Antibody Fv designs against fluorescence recovery protein

The starting design is an antibody Fv modelled against a largely helical face of the cyanobacterial fluorescence recovery protein. All structures and binding effects here are computed estimates, which only experiments could confirm.

Target: MMQVSEITWTETEKEIAQQAFKKAYDREIMALIDYVQDQSDKIAKIEDVWYLHDFLSARRHQIDGKYDYRYSVLLFVFAQLLKEGWLYLEDIQGLEREKVSKISALSRM

Starting design: VH: EVQLQQSGPELVKPGASVKISCKASGYTSPIIIINWMKQSPEKSLEWIGEIILGTGVTTDNQKFKAKATLTVDKSSSTAYMQLKSLTSEDSAVYYCARRRRMYWGQGTSVTVSS VL: DIVLTQSPASLAVSLGQRATISCRASESVSGGYGIRLQWYQQKPGQPPKVLIYAASNLDSGVPARFSGSGSGTDFSLNIHPVEEDDIAMYFCQQRYGSFSTFGGGTKLEIK

Predicted starting complex, target first:
């Protein structure tokens, strides 16, 4: 039965979750910075500038909404980050096995 | 116009340590990220890690965490890599490179003689 | 770790012909931030030199006879026409994963 119940996080799990969340965030931000640098080197006309502006605006909204560090939704956040390739299973292996299994199953949806 | 100048060749005995330098010059950006690579005699390349010159913050390849330590001297814009407990398997050319576009230094040959 | 498998390990091509070097990634290196795959040329005694970034963009000063293509997990470097100056080792690199990895290299020779 896949009913949502209150999820408890031990202090050890909170430390693991904080580190995993930060690692995923840093990976995405580094990819964003690399992309901006590559696109900036190709700017030749004003349309290239407006493209980069629009891309960054949309991506900032996505990042601000996706990286939500509230324990009530954290399994879903991790599932999304796993699906997108910013989080790896080894980053969260110290979590309770049931939590890891739920995150993995959710990432496939 | 960006230049990375590495320290010269090292010939060392097994069990010793060596510290390789990488001095960055020719740019005005306050934030430079230096990557370190090992190239073995069979020509394979491995990424060791990276360090931010301005802060000393590192990202390390776990394979090299016990072998290599990355540091910086902010005042001289110099990155360092220390290799410890050297064995013949550590004999290689070691490169530093700027993360952006991966422009590489000239390399530092390390030879561990038995 | 994202494993990059280059093929062939060694390639001999006649002057003026086409050389094609393959790089296959164990996981996708394409995403919302572009394709995070680069190609390098390394001549004996020299550091690697960037040829191609983001899978298909020529770095400054690289001749147009070099080209890159691919997405996801399958990538190619093409050299056409092959010239004597192209004798070198060629490597792919990914910067998508948590840390960077390189392909095993391909040695290009002239027949």
């Amino acid at each position: 039965m896949m009913q949502v119940s209150e999820i408890t996080w031990t202090e050890t799990e909170k430390e693991i979750a904080q580190q995993a969340f930060k690692k995923a965030y840093d990976r995405e931000i580094m990819a964003l910075i690399d992309y901006v640098q590559d696109q900036s080197d190709k700017i030749a006309k004003i349309e290239d500038v407006w493209y980069l502006h629009d891309f960054l605006s949309a991506r900032r909204h996505q990042i601000d909404g996706k990286y939500d560090y509230r324990y009530s939704v954290l399994l879903f956040v991790f599932a999304q980050l796993l699906k997108e390739g910013w989080l790896y299973l080894e980053d969260i292996q110290g979590l309770e096995r049931e939590k890891v299994s739920k995150i993995s199953a959710l990432s496939r949806m | 116009e960006v230049q990375l100048q590495q320290s010269g060749p090292e010939l060392v005995k097994p069990g010793a340590s060596v510290k390789i330098s990488c001095k960055a010059s020719g740019y005005t950006s306050p934030i430079i990220i230096i990557n370190w690579m090992k190239q073995s005699p069979e020509k394979s390349l491995e990424w060791i890690g990276e360090i931010i010159l301005g802060t000393g913050v590192t990202t390390d390849n776990q394979k090299f965490k016990a072998k290599a330590t990355l540091t910086v001297d902010k005042s001289s814009s110099t990155a360092y890599m220390q290799l410890k407990s050297l064995t013949s398997e550590d004999s290689a050319v070691y490169y530093c490179a700027r993360r952006r576009r991966m422009y590489w230094g000239q390399g530092t040959s390390v030879t561990v003689s038995s | 770790d994202i494993v990059l498998t280059q093929s062939p390990a060694s390639l001999a091509v006649s002057l003026g012909q086409r050389a094609t070097i393959s790089c296959r990634a164990s996981e996708s290196v394409s995403g919302g931030y572009g394709i995070r795959l680069q190609w390098y040329q390394q001549k004996p005694g020299q550091p690697p030199k960037v040829l191609i970034y983001a899978a298909s963009n020529l770095d400054s000063g690289v001749p147009a006879r070099f080209s890159g293509s691919g997405s996801g997990t399958d990538f190619s470097l093409n050299i056409h026409p092959v010239e004597e100056d192209d004798i070198a080792m060629y490597f792919c690199q990914q910067r998508y994963g948590s840390f960077s990895t390189f392909g095993g290299g391909t040695k290009l020779e002239i027949k």

Binder residues are marked HC (heavy chain) or LC (light chain) and numbered sequentially along each chain. Unmarked residues belong to the target.

CDR-H3 lays HC Arg99, HC Arg100 and HC Arg101 along an acidic helical stripe of Asp34, Asp38 and Asp41. LC Arg36 and LC Arg95 also pair with Asp34. From CDR-L1, LC Tyr33 hydrogen-bonds to Glu28 and nestles among Ala31, Leu32, Tyr35, Phe55, Arg59 and Trp86. HC Ile33 rests on Met30, while CDR-L3 runs past Glu84 and Tyr88. Each mutant is built on and compared with the reference, the best design up to that point.

Mutant 1 has valine in place of LC Gly32, whose backbone hydrogen-bonds to Arg59. The result is a predicted gain, and this becomes the reference. Valine packs against Arg59, and the added nonpolar contact probably outweighs the hydrogen bond, which disappears.

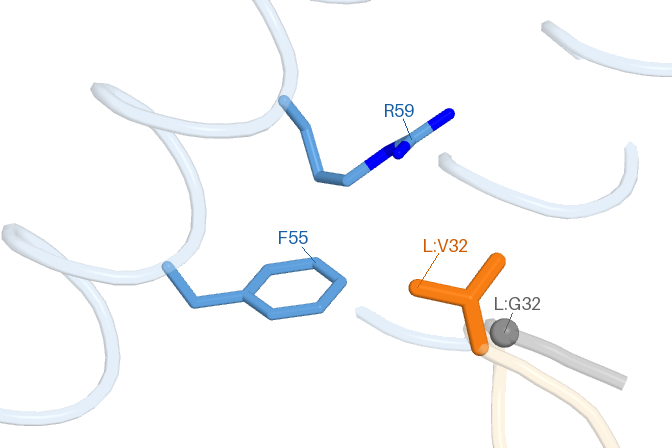
Valine in place of LC Gly32 near Phe55 and Arg59, with the old residue gray, the new one orange and the target blue. Dashes in these pictures mark polar contacts in a single prediction; a bond that most other predictions lack is treated as absent in the text.

Mutant 2 has alanine in place of LC Val32, asparagine in place of LC Tyr33 and lysine in place of LC Tyr53. The valine lies on Arg59, LC Tyr33 now hydrogen-bonds to both Glu28 and Arg59, and LC Tyr53 touches Asp38. A large predicted loss follows, with no reliable binding pose. Shrinking adjacent CDR-L1 side chains may leave the tyrosine's pocket unfilled, though no substitution is tested alone.

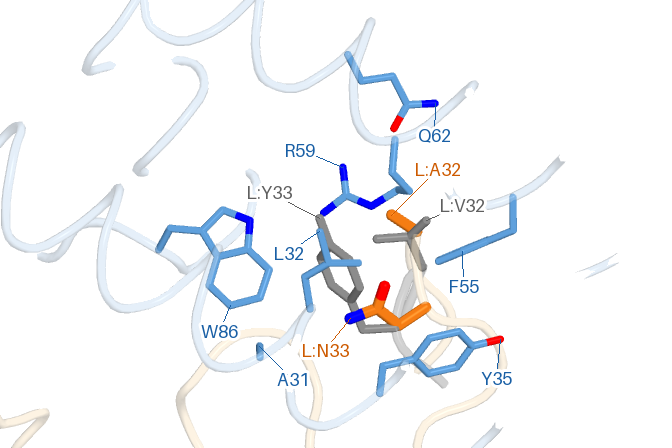
Asparagine in place of LC Tyr33 and alanine in place of LC Val32, near Tyr35, Phe55, Arg59 and Trp86.

Mutant 3 has glutamine in place of HC Arg99, arginine in place of LC Tyr33, asparagine in place of LC Arg36 and isoleucine in place of LC Phe99. Both original arginines pair with Asp34, the tyrosine fills its pocket, and the phenylalanine meets Tyr88. The predicted loss is large, and the complex cannot be modelled with confidence. Weaker charge pairing and a positive charge beside Arg59 could both contribute.

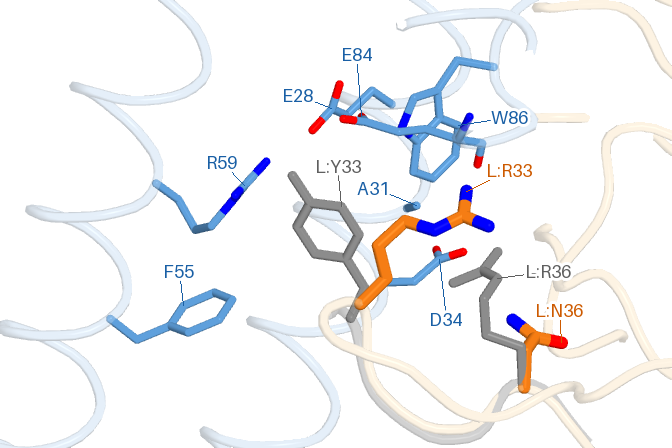
Arginine in place of LC Tyr33 and asparagine in place of LC Arg36, overlaid on the reference pose near Glu28, Asp34 and Arg59.

Mutant 4 has alanine in place of LC Ser98, a CDR-L3 residue whose backbone hydrogen-bonds to Tyr88. It gives a predicted gain and is carried forward. Alanine keeps that bond and packs against Arg27 and Tyr88, suggesting that a methyl group suits this spot better than a hydroxyl.

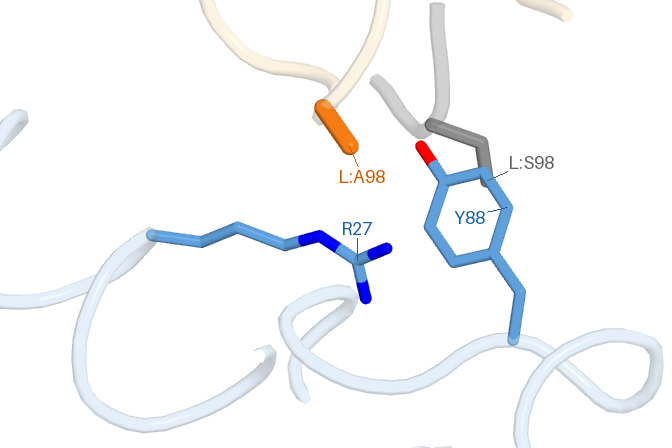
Alanine in place of LC Ser98, beside Arg27 and Tyr88.

Mutant 5 has glutamine in place of LC Val32, which by now touches Phe55 as well as Arg59. This brings a predicted loss. Glutamine hydrogen-bonds to Arg59 but leaves Phe55, while LC Tyr33 loses its own bond to Arg59 and HC Arg101 stops packing on Asp41. The amide may compete with the neighboring tyrosine.

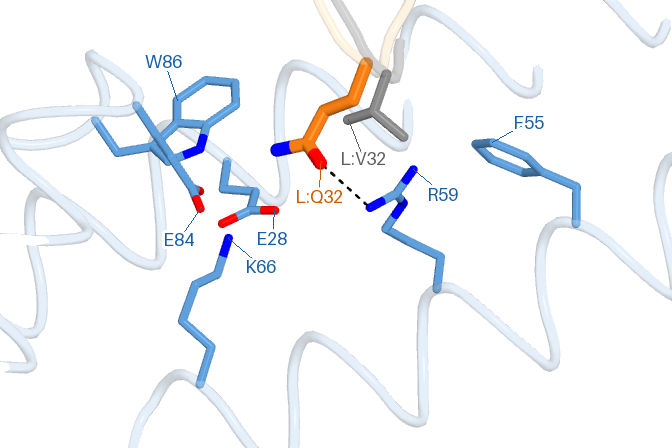
Glutamine in place of LC Val32, near Glu28, Phe55, Arg59 and Trp86.

Mutant 6 has serine in place of LC Tyr33, the pocket residue, and tyrosine in place of LC Arg95, a partner of Asp34. The outcome is a large predicted loss, without a trustworthy pose. Serine is presumably too short to stand in for the ring, and the other substitution removes a charge from the acidic stripe.

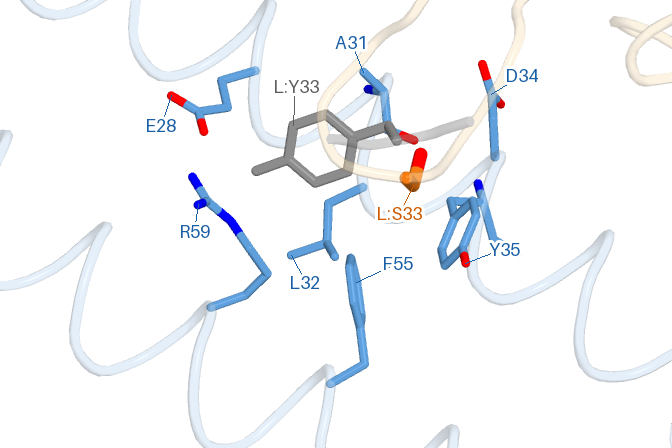
Serine in place of LC Tyr33, overlaid on the reference pose near Glu28, Tyr35, Phe55 and Arg59.

Mutant 7 has serine in place of HC Thr55, which makes no lasting target contact, and arginine in place of LC Phe99, which grazes Tyr88. A predicted gain makes this the reference. The arginine packs on Tyr88, bonds to it through the backbone and forms a salt bridge with Glu90. The serine stays clear of the target, and HC Arg101 packs less on Asp41. Closer CDR-L3 contact is a plausible cause, but the substitutions are not separated.

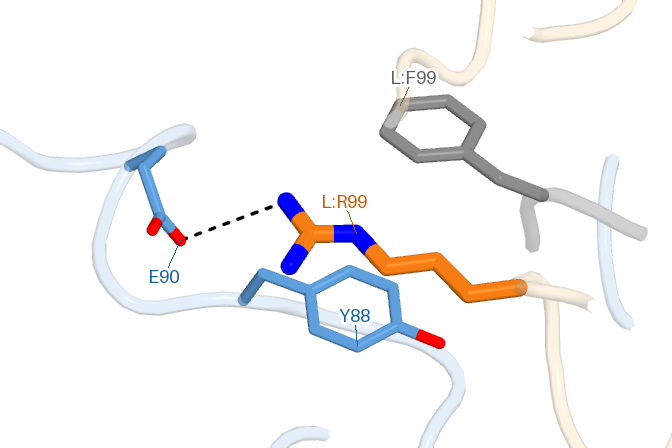
Arginine in place of LC Phe99, beside Tyr88 and Glu90.

Mutant 8 has serine in place of HC Thr58, leucine in place of LC Tyr33, tyrosine in place of LC Arg36 and arginine in place of LC Gly97. The threonine brushes Arg27, LC Tyr33 occupies the pocket, LC Arg36 pairs with Asp34, and the glycine skims the loop around Gly85. Together they produce a large predicted loss and no dependable pose. Leucine cannot supply the tyrosine's hydrogen bonds, and arginine may crowd the loop.

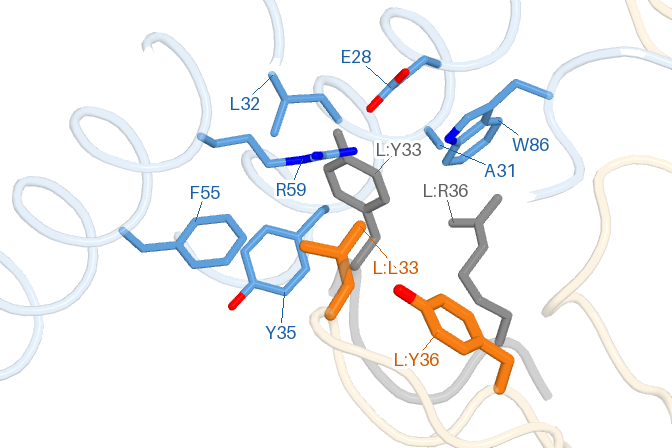
Leucine in place of LC Tyr33 and tyrosine in place of LC Arg36, near Glu28, Ala31, Arg59 and Trp86.

Mutant 9 has tyrosine in place of HC Ile31, valine in place of HC Ile33, serine in place of HC Gly54 and asparagine in place of LC Ser30. HC Ile31 just reaches the target's Ile33, HC Ile33 lies on Met30, and the others make no regular contact. The set yields a predicted gain and is kept. The tyrosine covers Met30 and Ile33, valine stays on Met30, and the serine and asparagine remain off the target. Nearby, HC Ile52 gains contact with Asp26, HC Thr58 with Arg27 and HC Thr59 with Tyr88. The heavy chain seems to sit more snugly, though the credit cannot be divided.

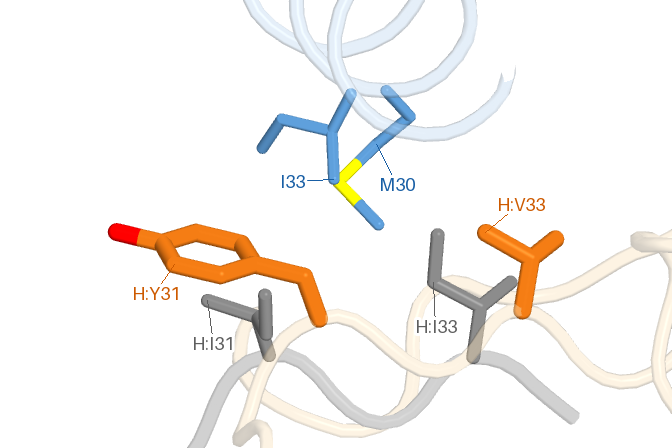
Tyrosine in place of HC Ile31 and valine in place of HC Ile33, beside the target's Met30 and Ile33.

Mutant 10 has asparagine in place of HC Arg100, tryptophan in place of LC Tyr33, lysine in place of LC Tyr53 and serine in place of LC Gly97. The arginine bridges Asp38 and Asp41, the tyrosines sit in the pocket and on Asp38 respectively, and the glycine borders the Gly85 loop. A large loss is predicted. Asparagine keeps a bond to Gln37, lysine picks up the aspartate salt bridges, and serine bonds to Tyr88. Tryptophan fills the pocket without hydrogen bonds, and HC Thr58 and HC Thr59 lose their recently gained contacts. The new polar contacts apparently fail to compensate.

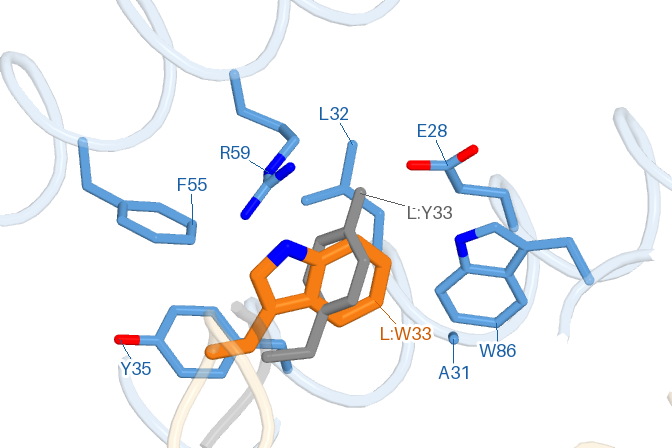
Tryptophan in place of LC Tyr33, among Glu28, Tyr35, Phe55, Arg59 and Trp86.

Mutant 11 has tryptophan in place of both HC Thr59, which bonds to Arg27 and touches Tyr88, and LC Tyr33 in the pocket. The pair shows a predicted loss. HC Trp59 spreads over Asp26, Arg27 and Met30, while HC Tyr31, HC Ile52 and HC Val57 shed contacts. LC Trp33 reaches Ile63 and bonds to Glu28, but not to Arg59. The extra bulk may displace useful interactions.

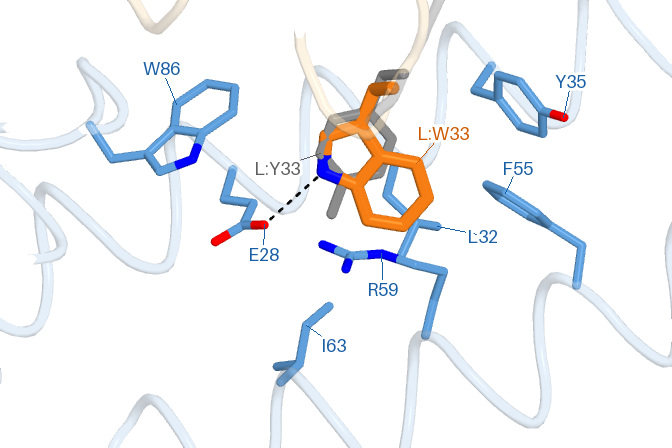
Tryptophan in place of LC Tyr33, near Glu28, Phe55, Arg59, Ile63 and Trp86.

Mutant 12 has leucine in place of HC Tyr31, serine in place of LC Gly97 and tyrosine in place of LC Arg99. The old residues respectively cover Met30 and Ile33, skim the Gly85 loop, and engage Tyr88 and Glu90. Here the change is a predicted loss. Leucine retains both partners and serine makes only glancing contact. The new tyrosine bonds to Glu90 but leaves Tyr88, and LC Tyr96 loses a bond to the Lys83 backbone. CDR-L3 may be less well seated, and CDR-H2 also loses contacts.

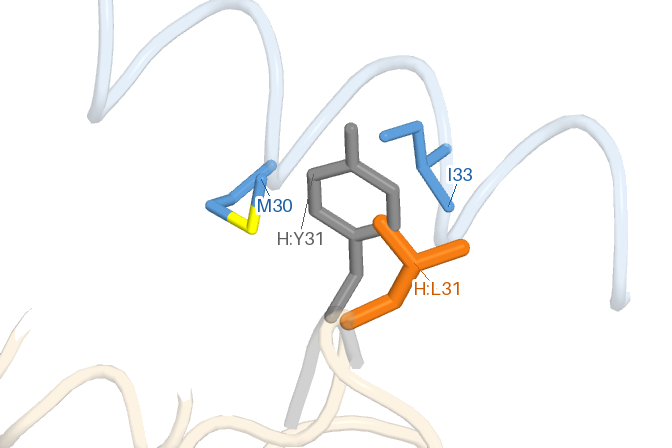
Leucine in place of HC Tyr31, beside the target's Met30 and Ile33.

Mutant 13 has glutamate in place of HC Tyr31, threonine in place of HC Ile52 and alanine in place of LC Tyr33. The HC residues both touch Met30, along with Ile33 and Asp26 respectively, and LC Tyr33 holds the pocket. The combination registers a predicted loss. Glutamate gives up Ile33, alanine touches only Trp86, and LC Val32 shifts from Phe55 toward Glu84 and Trp86. New bonds from HC Thr52 and HC Ser55 to Asp26 probably cannot offset the lost packing. The contacts do not explain why this pose survives without the ring.

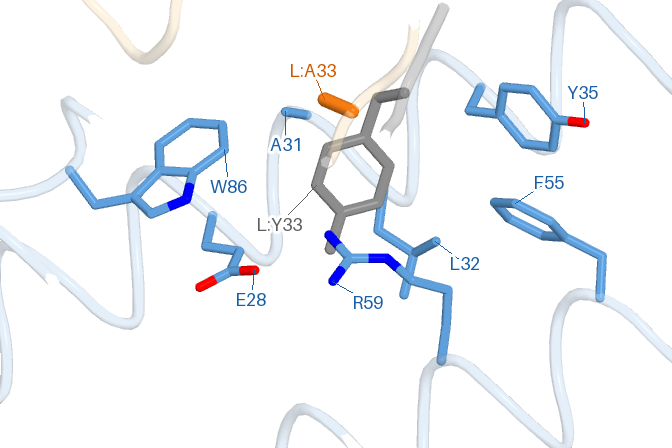
Alanine in place of LC Tyr33, near Glu28, Tyr35, Phe55, Arg59 and Trp86.

Mutant 14 has tyrosine in place of HC Arg101, isoleucine in place of LC Tyr33 and phenylalanine in place of LC Arg99. HC Arg101 pairs with Asp38 and Asp41, the tyrosine lines the pocket, and LC Arg99 meets Tyr88 and Glu90. The predicted loss is large, leaving no credible pose. Disturbing the pocket and the acidic stripe together is the likely cause.

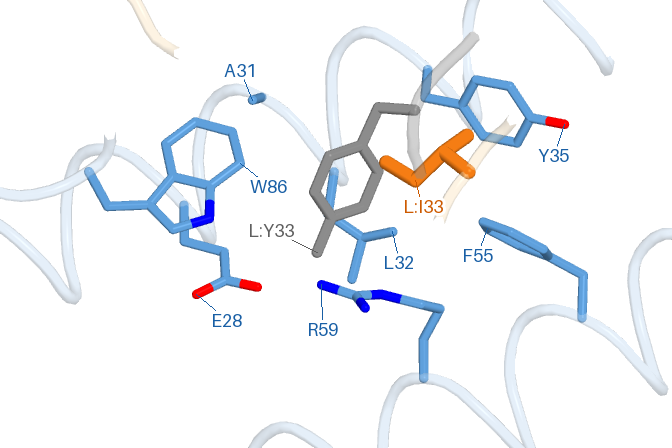
Isoleucine in place of LC Tyr33, near Glu28, Tyr35, Phe55, Arg59 and Trp86.

Mutant 15 has asparagine in place of HC Thr28, glutamine in place of LC Arg36 and phenylalanine in place of LC Arg99. The threonine is off the interface, LC Arg36 now only brushes Ala31, Asp34 and Trp86, and LC Arg99 contacts Tyr88 and Glu90. With a predicted gain, it becomes the reference. Neither new amide makes steady target contact, and HC Arg99 stops packing on Met30. Phenylalanine keeps the packing and backbone bond with Tyr88 but has no salt bridge. These contacts do not explain the gain.

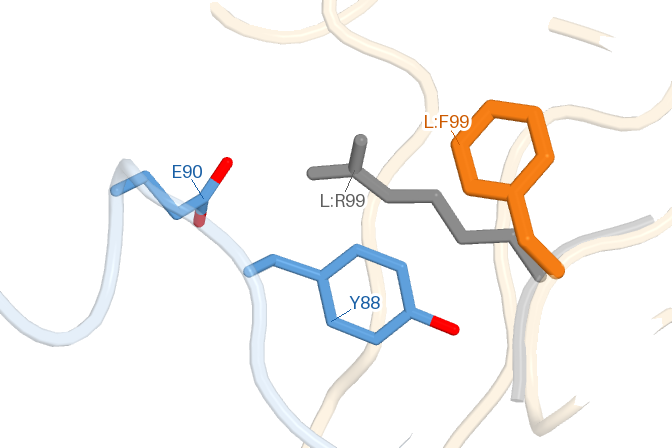
Phenylalanine in place of LC Arg99, beside Tyr88 and Glu90.

Mutant 16 has lysine in place of LC Phe99, which packs on Tyr88 and bonds to it through the backbone. Predicted binding is essentially unchanged, so the reference stands. Lysine preserves both interactions and restores the Glu90 salt bridge, suggesting that this charge pair adds little overall.

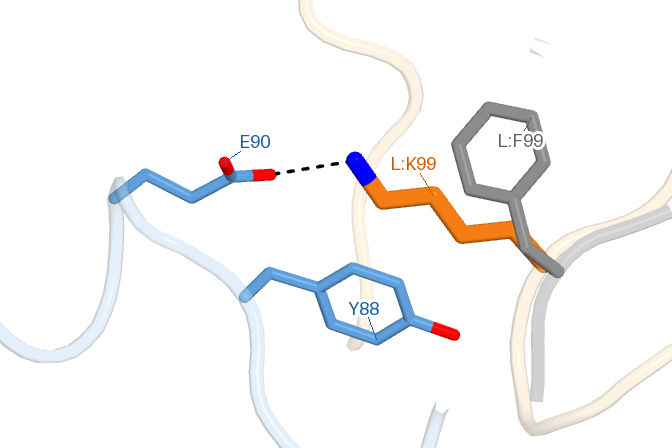
Lysine in place of LC Phe99, beside Tyr88 and Glu90.

The best design is mutant 15, a large predicted gain over the start with a confidently modelled interface. It carries HC Asn28, HC Tyr31, HC Val33, HC Ser54, HC Ser55, LC Asn30, LC Val32, LC Gln36 and LC Ala98, with LC Phe99 restored.

Final design: VH: EVQLQQSGPELVKPGASVKISCKASGYNSPYIVINWMKQSPEKSLEWIGEIILSSGVTTDNQKFKAKATLTVDKSSSTAYMQLKSLTSEDSAVYYCARRRRMYWGQGTSVTVSS VL: DIVLTQSPASLAVSLGQRATISCRASESVNGVYGIQLQWYQQKPGQPPKVLIYAASNLDSGVPARFSGSGSGTDFSLNIHPVEEDDIAMYFCQQRYGAFSTFGGGTKLEIK

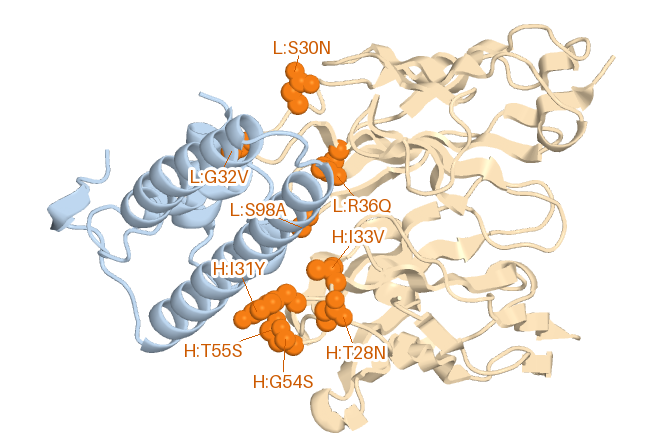
The final complex, with the target pale blue, the binder pale orange and side chains that differ from the start as orange spheres.

The predictions favor LC Tyr33, whose ring fills the pocket around Tyr35, Phe55 and Trp86 while its hydroxyl bonds to Glu28 and Arg59. Every mutant replacing it shows a predicted loss, although each has other substitutions too. They also favor keeping HC Arg99, HC Arg100 and HC Arg101 against the aspartate stripe, again on evidence from combined changes. The clearest single preferences are compact nonpolar side chains: LC Val32 against Phe55 and Arg59, and LC Ala98 against Arg27 and Tyr88.

The best models also cover Met30 and Ile33 with HC Tyr31, supported on Met30 by HC Val33 and HC Ile52. At LC position 99, phenylalanine, lysine or arginine can serve, and contact with Tyr88 appears to matter more than pairing with Glu90. The predictions argue against glutamine at LC position 32 and, less firmly, against replacing LC Gly97 or adding bulk at HC Thr59. A new hydrogen bond or salt bridge is not enough to expect a gain, especially when it costs existing packing.